The target is a cupin domain-containing protein from Alphaproteobacteria.

Target sequence: MRLPRFIVGWLCDALIGSVAARRRPDVTIGVRTATDYARPGSRLPAGEEPYLERWWVIPRNRWFNVYLHTIHRSDDDRALHDHPWANMSIVLAGGYLEHRHGQPPAERRPGDVVLRGATAAHRLEILDPRPCWTLFVTGRITRLWGFHCPRGWIPHTNFNARDELGLTQGCGEDQEVRP

Starting minibinder sequence: GDDDDDDDDIYFVYQIRLPNDRTLEIVEVKNKDDNIIRYIVADIDSDGNVTTKTAKKTSGPVTITVNDDITLEELGNFFIINFKDGSEIPVSGI

Predicted starting complex, target first:
């Protein structure tokens, strides 16, 4: 399903132009070197971009949540993942390829609305121009999420479990999967 | 500090705004081989006072008691911030 351009424009004005332009993200994910990490709360180094920014569009609650995202980098795992809740996304600007089981990658463009059950597995490949802006709506937490390996589904706790050498187990003996 | 010999380490930093103008910062410290070697959790209050906790990596999930109100569960690339009132904030890069 794809929304008309004027509705996407209105959403961009209301969300990007009002929420994002007027306050800092509620969640920022970024990278520092040991030299650049002087103390807790420090900002990203000059000239660096975050991996992801998230704004709570409404107050967080146990029934559903509404996030505005910038997504700067693709999912960096070799296995598809699912989620702890059902979700809906609307692409506002930029775009991505959505990789799913048994289907060609789907290109998601501004106005595209995607509804997903919690068990729907995917990974996102972010397209230029970056970042991709999305409105993301979640339901309540209903399950543990995980990775869809060649031998079957495993919870993320098993995928990310580490041995004595600090190496992740990933999908196990079939494939090494990077966390 | 304790990382003087490993200045190649990469700090993957999550900064989360909390109610009442607090900030929770969660850091994955990764070595040059992209392996997490420890976690740093900082609670930054509305006045800017910082309380820091450090946790070593384990073979399983890590639970960090940040303070009387906040418990952090690390579940691989997914964190759950648990509050005393039973509310939760999941945090991931996904």
């Amino acid at each position: 399903m794809r929304l008309p351009r004027f509705i996407v424009g209105w959403l961009c004005d209301a969300l990007i132009g009002s929420v994002a332009a007027r306050r800092r993200p509620d969640v920022t994910i970024g990278v520092r070197t040991a030299t650049d990490y002087a103390r807790p709360g420090s900002r990203l180094p000059a000239g660096e971009e975050p991996y992801l920014e998230r704004w709570w569009v409404i107050p967080r609650n146990r029934w559903f949540n509404v996030y505005l995202h910038t997504i700067h980098r693709s999912d960096d795992d070799r296995a598809l993942h699912d989620h702890p809740w059902a979700n809906m996304s609307i692409v506002l600007a930029g775009g991505y390829l959505e990789h799913r089981h048994g289907q060609p990658p789907a290109e998601r463009r501004p106005g595209d609305v995607v509804l997903r059950g919690a068990t729907a597995a995917h990974r996102l490949e972010i397209l230029d121009p970056r970042p991709c802006w999305t409105l993301f709506v979640t339901g309540r937490i209903t399950r543990l999420w995980g990775f869809h390996c060649p031998r079957g589904w495993i919870p993320h706790t098993n995928f990310n479990a580490r041995d004595e050498l600090g190496l992740t187990q990933g999908c196990g003996e079939d494939q090494e999967v990077r966390p | 500090g304790d990382d003087d010999d490993d200045d190649d380490d990469i700090y993957f930093v999550y900064q989360i705004r909390l109610p009442n103008d607090r900030t929770l910062e969660i850091v994955e410290v990764k070595n040059k081989d992209d392996n997490i070697i420890r976690y740093i959790v900082a609670d930054i209050d509305s006045d800017g006072n910082v309380t820091t906790k450090t946790a070593k990596k384990t073979s399983g999930p890590v639970t960090i008691t940040v303070n009387d109100d906040i418990t952090l569960e690390e579940l691989g690339n997914f964190f759950i911030i648990n509050f005393k009132d039973g509310s939760e904030i999941p945090v991931s890069g996904i």

All structures and binding effects described here are computed, not measured.

Round 1 changes V to L at position 13 and T to Y at position 58 of the binder. Under these edits, interaction with the target is predicted to be strongly disfavoured relative to the starting design, which remains the baseline. V13 sits in the binder's first strand, hydrogen bonding backbone to backbone with target G30 and resting against target Y37. T58, in a loop, only grazes target R162. Both replacements are bulkier, but the variant has no reliable placement on the target, so we cannot tell which is at fault.

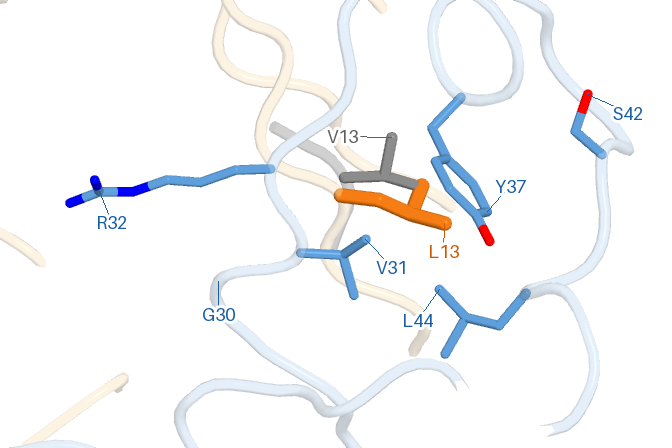
V to L at binder position 13 near target G30, R32 and Y37, with the old side chain gray, the new one orange and target residues blue. Dashes in these pictures mark polar contacts in a single prediction; a bond that most other predictions lack is treated as absent in the text.

Round 2 makes F to I at position 12 and N to D at position 77. Given this pair, the variant probably falls short of the baseline in predicted binding, and it is set aside. The first-strand ring of F12 covers target I29, V31 and Y51, whereas isoleucine reaches only V31. Loop position 77 is marginal to the interface with either residue. Reduced hydrophobic coverage is a plausible cost, though the added charge may also matter.

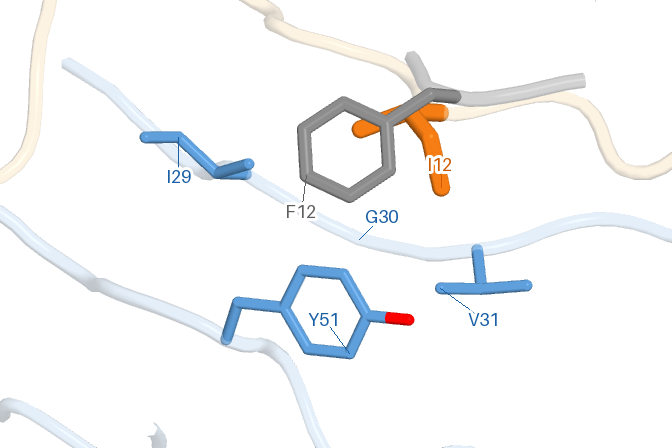
F to I at binder position 12, with target I29, V31 and Y51.

Round 3 tries D to S at position 7 and I to V at position 36. In this model, the edits appear to leave the binder about as good at binding as before, so the baseline stands. Both lie in loops. Position 7 just brushes target A34 either way, while position 36 trades a packing contact with target R162 for a backbone hydrogen bond to it. Binder V13 and N35 also pick up target R32 and L167, respectively, without evident net benefit.

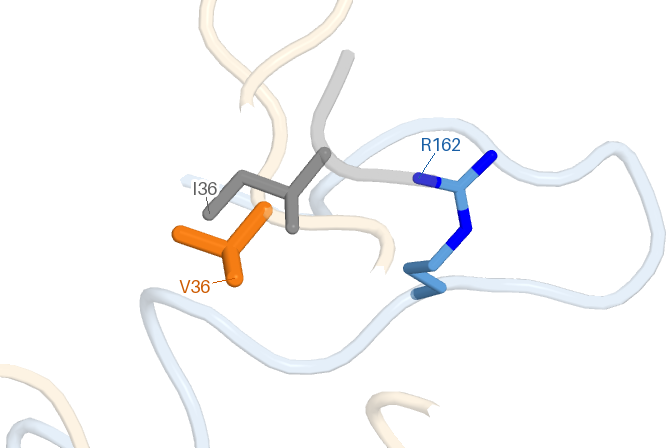
I to V at binder position 36, beside target R162.

Round 4 brings V to E at position 13 and I to Y at position 36. Swapping these in is expected to make a much weaker binder, and neither is kept. Glutamate puts a charge where valine lay against the ring of target Y37, and tyrosine adds bulk by target R162. Burying a charge is generally costly, but with no dependable model of the complex, that explanation is a guess.

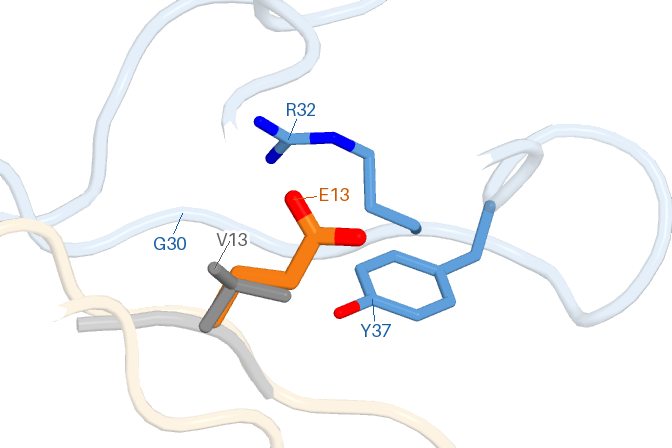
V to E at binder position 13, laid onto the earlier pose beside target G30, R32 and Y37.

Round 5 combines D to N at position 9, I to V at position 16 and G to M at position 93. Under this combination, predicted interaction is favoured, and all three edits enter the baseline. N9 preserves the loop's backbone hydrogen bond with target A34 while removing a negative charge. In the first strand, V16 still meets target V27 but gives up target W56. Near the C terminus, G93 hardly reached target I29 and L52, whereas M93 lies against target I29 and Y51. Covering that hydrophobic patch could explain the gain, although no edit is tested alone.

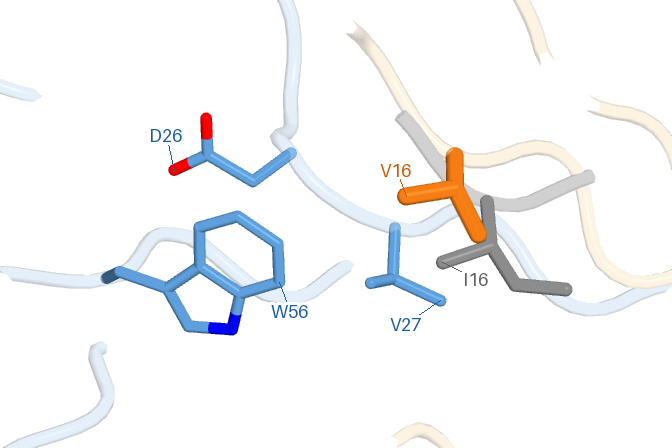
I to V at binder position 16, with target D26, V27 and W56.

Round 6 changes V to N at position 27 and D to V at position 33. Given these edits, the variant is expected to bind far less well than the baseline, and it is dropped. Loop position 33 has no lasting target contact in either form. V27, in the second strand, presses against target Y37, but polar N27 merely skims target R32. Binder V13 and E25 also lose Y37, and new contacts, including binder V29 against Y37 and a salt bridge from binder E25 to target R32, seem not to compensate. This suggests that Y37 prefers a nonpolar neighbour at position 27.

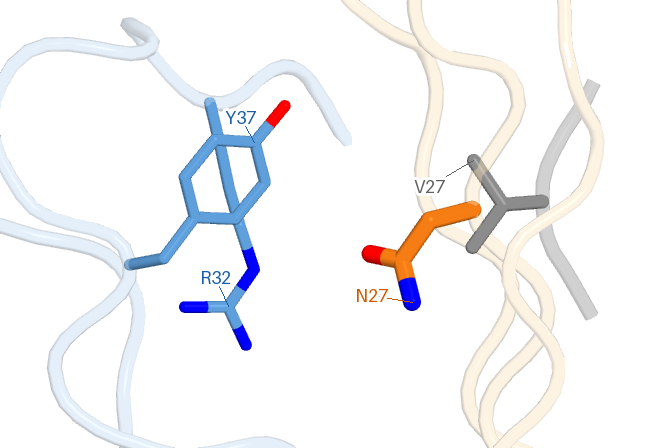
V to N at binder position 27, near target R32 and Y37.

Round 7 makes Y to F at position 11 and I to L at position 94. In this model, the pair appears to weaken binding, so the baseline holds. F11 retains the first-strand backbone bond with target R32 and the contacts with target R32, T33, A34 and Y37. The terminal I94 bonds through its backbone to target R54 and nestles among target H81, H83, W85 and W145. L94 keeps all of this except W85. Isoleucine's branching may fit that pocket better, though the missing hydroxyl at position 11 could contribute.

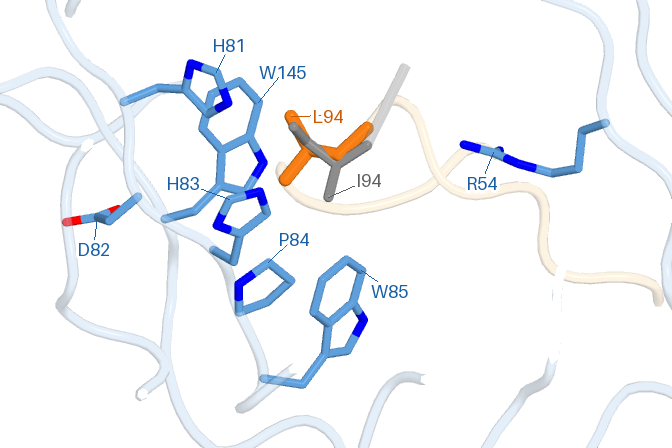
I to L at binder position 94, among target R54, H81, H83, W85 and W145.

Round 8 introduces D to P at position 34, F to Y at position 78 and M to W at position 93. Swapping in all three leaves a far weaker predicted binder, which is discarded. Proline stiffens a loop and cannot replace the salt bridge from binder D34 to target R78. Tyrosine adds a hydroxyl to the seventh-strand ring touching target I141, and tryptophan puts a rigid bulk where methionine met target I29 and Y51. No trustworthy pose emerges to separate these possible costs.

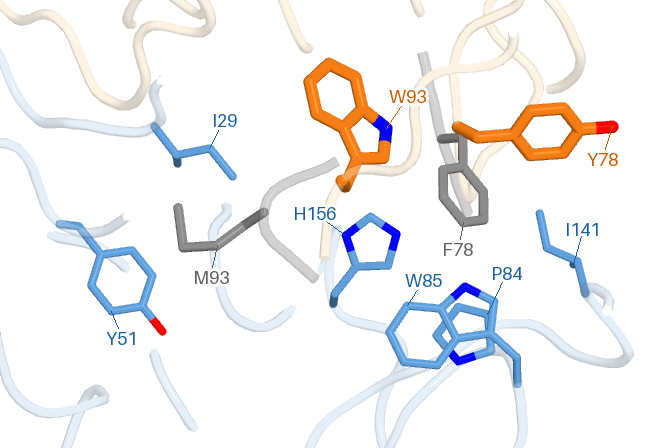
M to W at binder position 93 and F to Y at position 78, with target I29, Y51, W85 and I141.

Round 9 tries Y to S at position 11, I to V at position 40 and V to I at position 91. Under these edits, modelled interaction is heavily disfavoured, and none is retained. Binder I40 and V91, in the third and eighth strands, make only glancing contacts, the former with target Y37 and P40 and the latter with target V27. Serine removes the ring spanning target R32, T33, A34 and Y37. That is the likeliest loss, though the variant cannot be placed well enough to check.

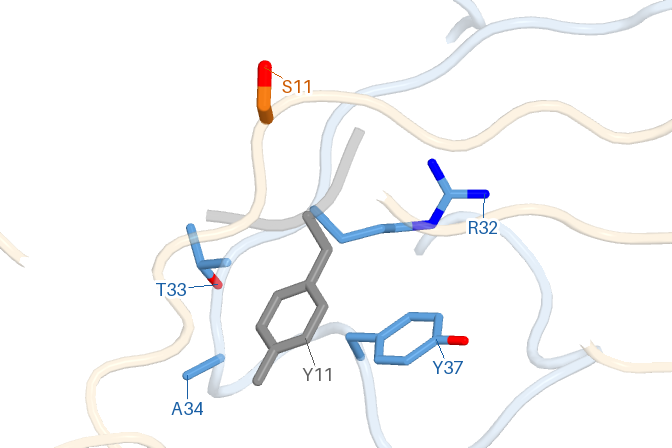
Y to S at binder position 11, laid onto the earlier pose beside target R32, T33, A34 and Y37.

Round 10 pairs N to D at position 77 with S to N at position 92. Given these, the variant is expected to fall well short of the baseline in binding, and it is not adopted. In the current baseline, N77 hydrogen bonds to the backbone of target R143 and W145 and leans on target L144 and W145, while binder S92 makes a backbone bond to target R54. The variant docks differently, with D77 only skirting target R78 and N92 skirting target Y51. Aspartate lacks asparagine's hydrogen-bond donor, which may matter beside a backbone; round 2 also points against it, again with a second edit present.

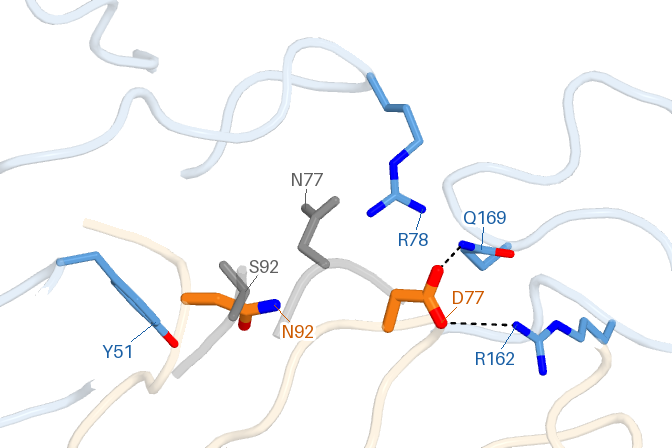
N to D at binder position 77 and S to N at position 92, with the old binder laid onto the new pose near target Y51, R78, R162 and Q169.

Round 11 changes E to R at position 25 and D to L at position 33. In this model, the edits appear to make binding much worse, and the baseline is unchanged. E25, in the second strand, hydrogen bonds to target Y37 and the backbone of target G41, while D33 has no stable partner on the target. Arginine reverses the charge near target R32 and is a poor acceptor, so it may be unsuitable here. The variant's placement is too uncertain to confirm this.

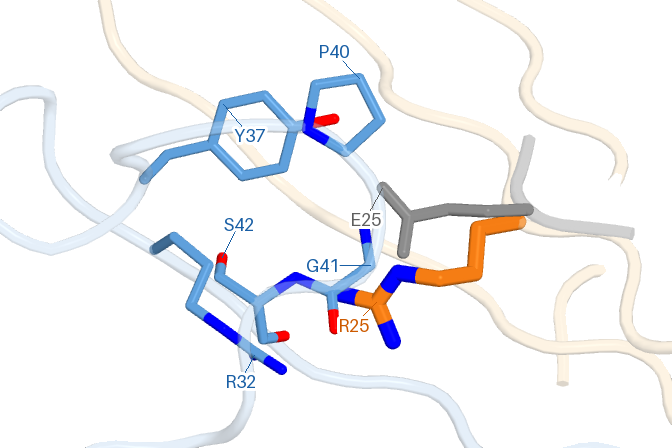
E to R at binder position 25, laid onto the earlier pose near target R32, Y37 and G41.

Round 12 brings R to L at position 17, E to L at position 25 and A to M at position 42. Swapping these in is predicted to weaken binding greatly, so they are left behind. Despite the like charge of nearby target R23, binder R17 lies along target R24 and holds target D26 by a salt bridge and backbone pairing. Leucine can supply neither that salt bridge nor the side-chain hydrogen bonds of binder E25, and methionine may crowd target P40, which binder A42 touches. These are inferences, since no convincing complex is found.

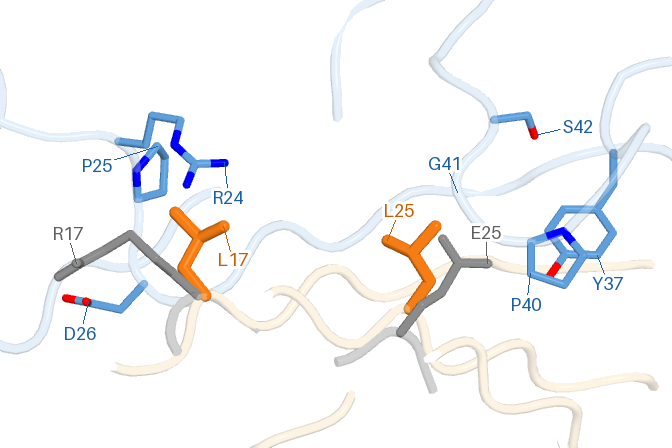
R to L at binder position 17 and E to L at position 25, laid onto the earlier pose near target R24, D26, Y37 and G41.

Round 13 makes F to Y at position 78, I to V at position 89 and P to V at position 90. Under this set, computed interaction is sharply disfavoured, and the baseline stays. In the binder's eighth strand, I89 meets target W56 and P90 meets target R60. Valine shortens the first and removes the backbone constraint of the second, while tyrosine again adds polarity by target I141. Without a credible pose, the cause remains open.

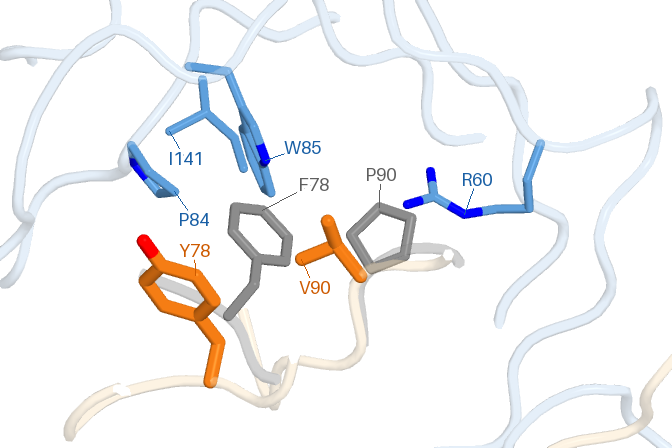
F to Y at binder position 78 and P to V at position 90, with target R60, P84, W85 and I141.

Round 14 tries Y to F at position 11 and I to F at position 94. Given this pair, the variant is expected to bind less well than the baseline and is rejected. F11 again keeps tyrosine's contacts. F94 holds target R54, H81 and W145 but loses target H83 and W85, and binder R17 slips off target R24. A flat ring may fit this pocket poorly. However, this round shares F11 with round 7, so the hydroxyl could explain both results.

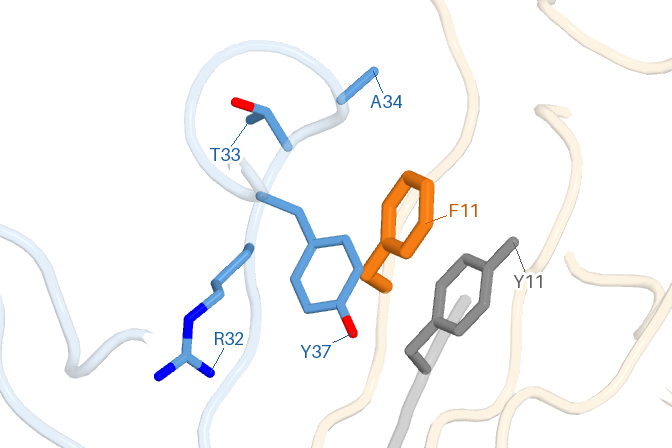
Y to F at binder position 11, with target R32, T33, A34 and Y37.

Round 15 changes V to Y at position 13 and D to S at position 34. In this model, the edits appear to improve binding, and both join the baseline. Y13 keeps the backbone bond to target G30 and, leaving target Y37, stretches along the target strand from T28 to R32. S34 exchanges the salt bridge with target R78 for contact with target Q169. Binder E25 now reaches target R32 and L44, and binder R22 bonds to target R24, while the bonds from binder E25 to target G41 and binder S92 to target R54 disappear. The broad aromatic face may supply what leucine and glutamate could not, but S34 may share the credit.

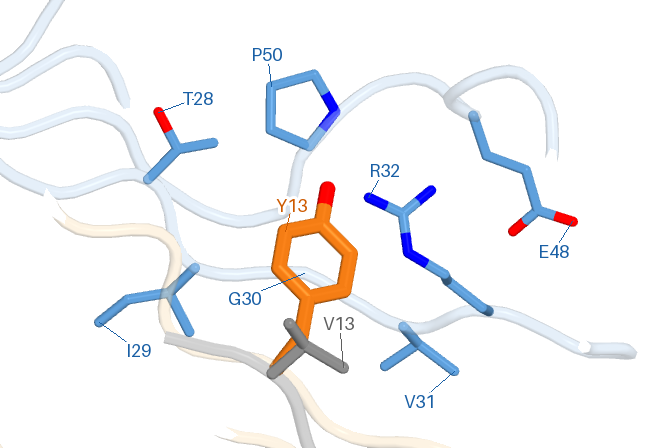
V to Y at binder position 13, along target T28 to R32.

Round 16 makes Y to K at position 11 and F to Y at position 78. Swapping these in gives a weaker predicted binder, so neither carries forward. K11 keeps the backbone bond but loses the ring's contacts with target R32, T33, T35 and Y37, and it brings a positive charge near R32. Y78 only grazes target I141, and binder S34 loses target Q169. Either edit could be costly, as both reduce packing.

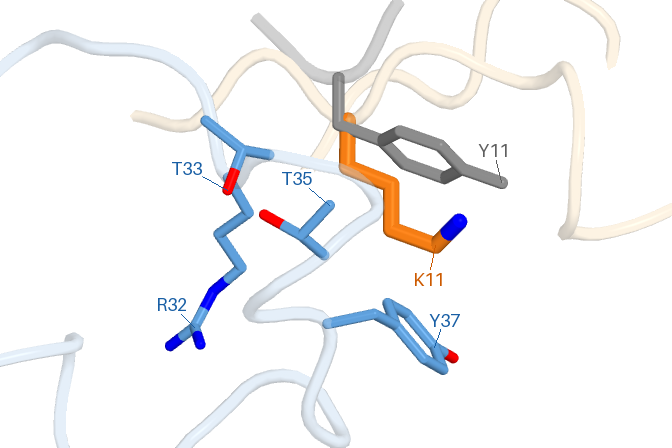
Y to K at binder position 11, near target R32, T33, T35 and Y37.

Round 17 combines Y to V at position 13, K to E at position 32 and S to D at position 34. Under these edits, predicted interaction is markedly disfavoured, and the baseline remains. V13 returns to target R32 and Y37, giving up the long contact with the strand, and D34 recovers its salt bridge with target R78. E32 loses lysine's slight touch on target Q169. The pose shifts, and binder R17, R22 and T23 all release target R24. This is consistent with the value of the round 15 pair, although the charge reversal at position 32 may add to the loss.

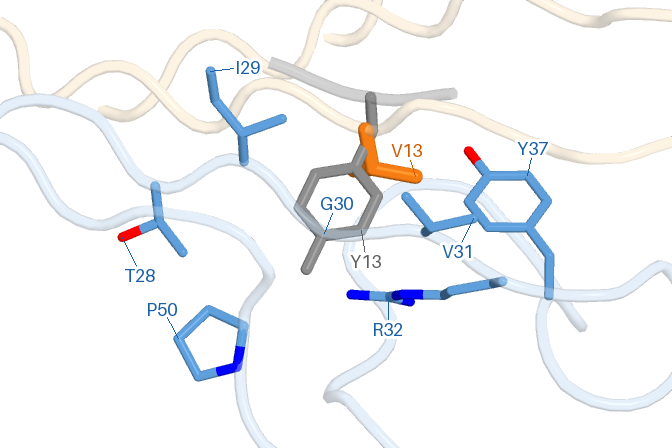
Y to V at binder position 13, with target T28 to R32 and Y37.

Round 18 introduces F to M at position 12, R to H at position 17 and I to N at position 89. Given all three, the variant is expected to fall far below the baseline in binding, and it is not kept. M12 retains target V31 but loses target I29. H17 keeps the backbone pairing, touches target R24 through V27 and hydrogen bonds to target T28, yet forfeits the salt bridge with target D26. N89 still meets target W56, now with a polar group. Other contacts come and go, including the loss of target H83 by binder I94. The new contacts seem unable to replace a charge pair and a good hydrophobic fit.

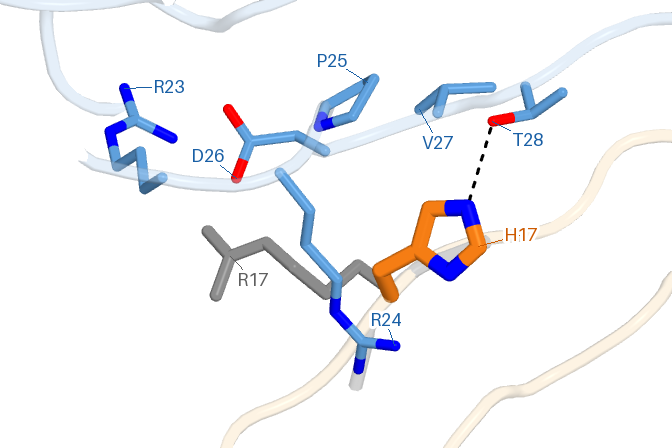
R to H at binder position 17, alongside target R23 to T28.

The best design overall comes from round 15 and is predicted to bind far better than the start, with a confidently modelled interface. It carries N9, V16 and M93 from round 5, plus Y13 and S34.

Final sequence: GDDDDDDDNIYFYYQVRLPNDRTLEIVEVKNKDSNIIRYIVADIDSDGNVTTKTAKKTSGPVTITVNDDITLEELGNFFIINFKDGSEIPVSMI

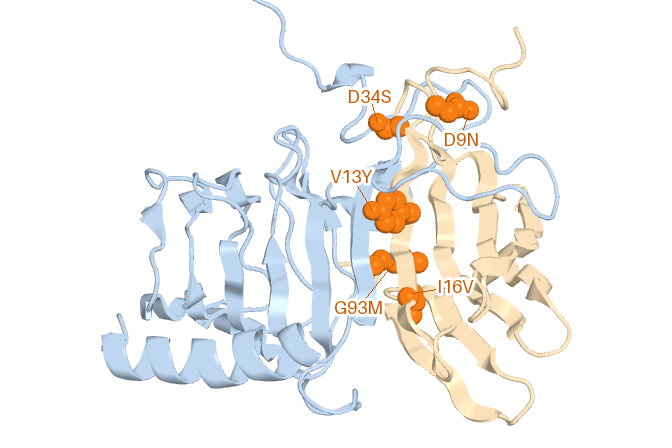
The final complex, with the target pale blue, the binder pale orange and the side chains that differ from the start as orange spheres.

The predictions favour a binder whose first strand pairs with the target backbone from D26 to R32. Along that strand they favour aromatic side chains: tyrosine at position 11 over target R32 and Y37, phenylalanine at 12 against target I29 and V31, and tyrosine at 13, together with serine at 34. Arginine at 17 complements target D26. In the second strand, glutamate at 25 suits target R32 and Y37, and nonpolar valine at 27 suits Y37. Toward the C terminus, the preferred residues are asparagine at 77 by the backbone of target R143, phenylalanine at 78 by target I141, isoleucine at 89 by target W56, and isoleucine at 94 among target H81, H83 and W145.

The predictions argue against removing the first-strand rings, losing the charges at 17 and 25, making 27 or 89 polar, or using aspartate at 77, tyrosine at 78, or leucine or phenylalanine at 94. Since every round changes more than one residue, each of these preferences is inferred from edits made in combination.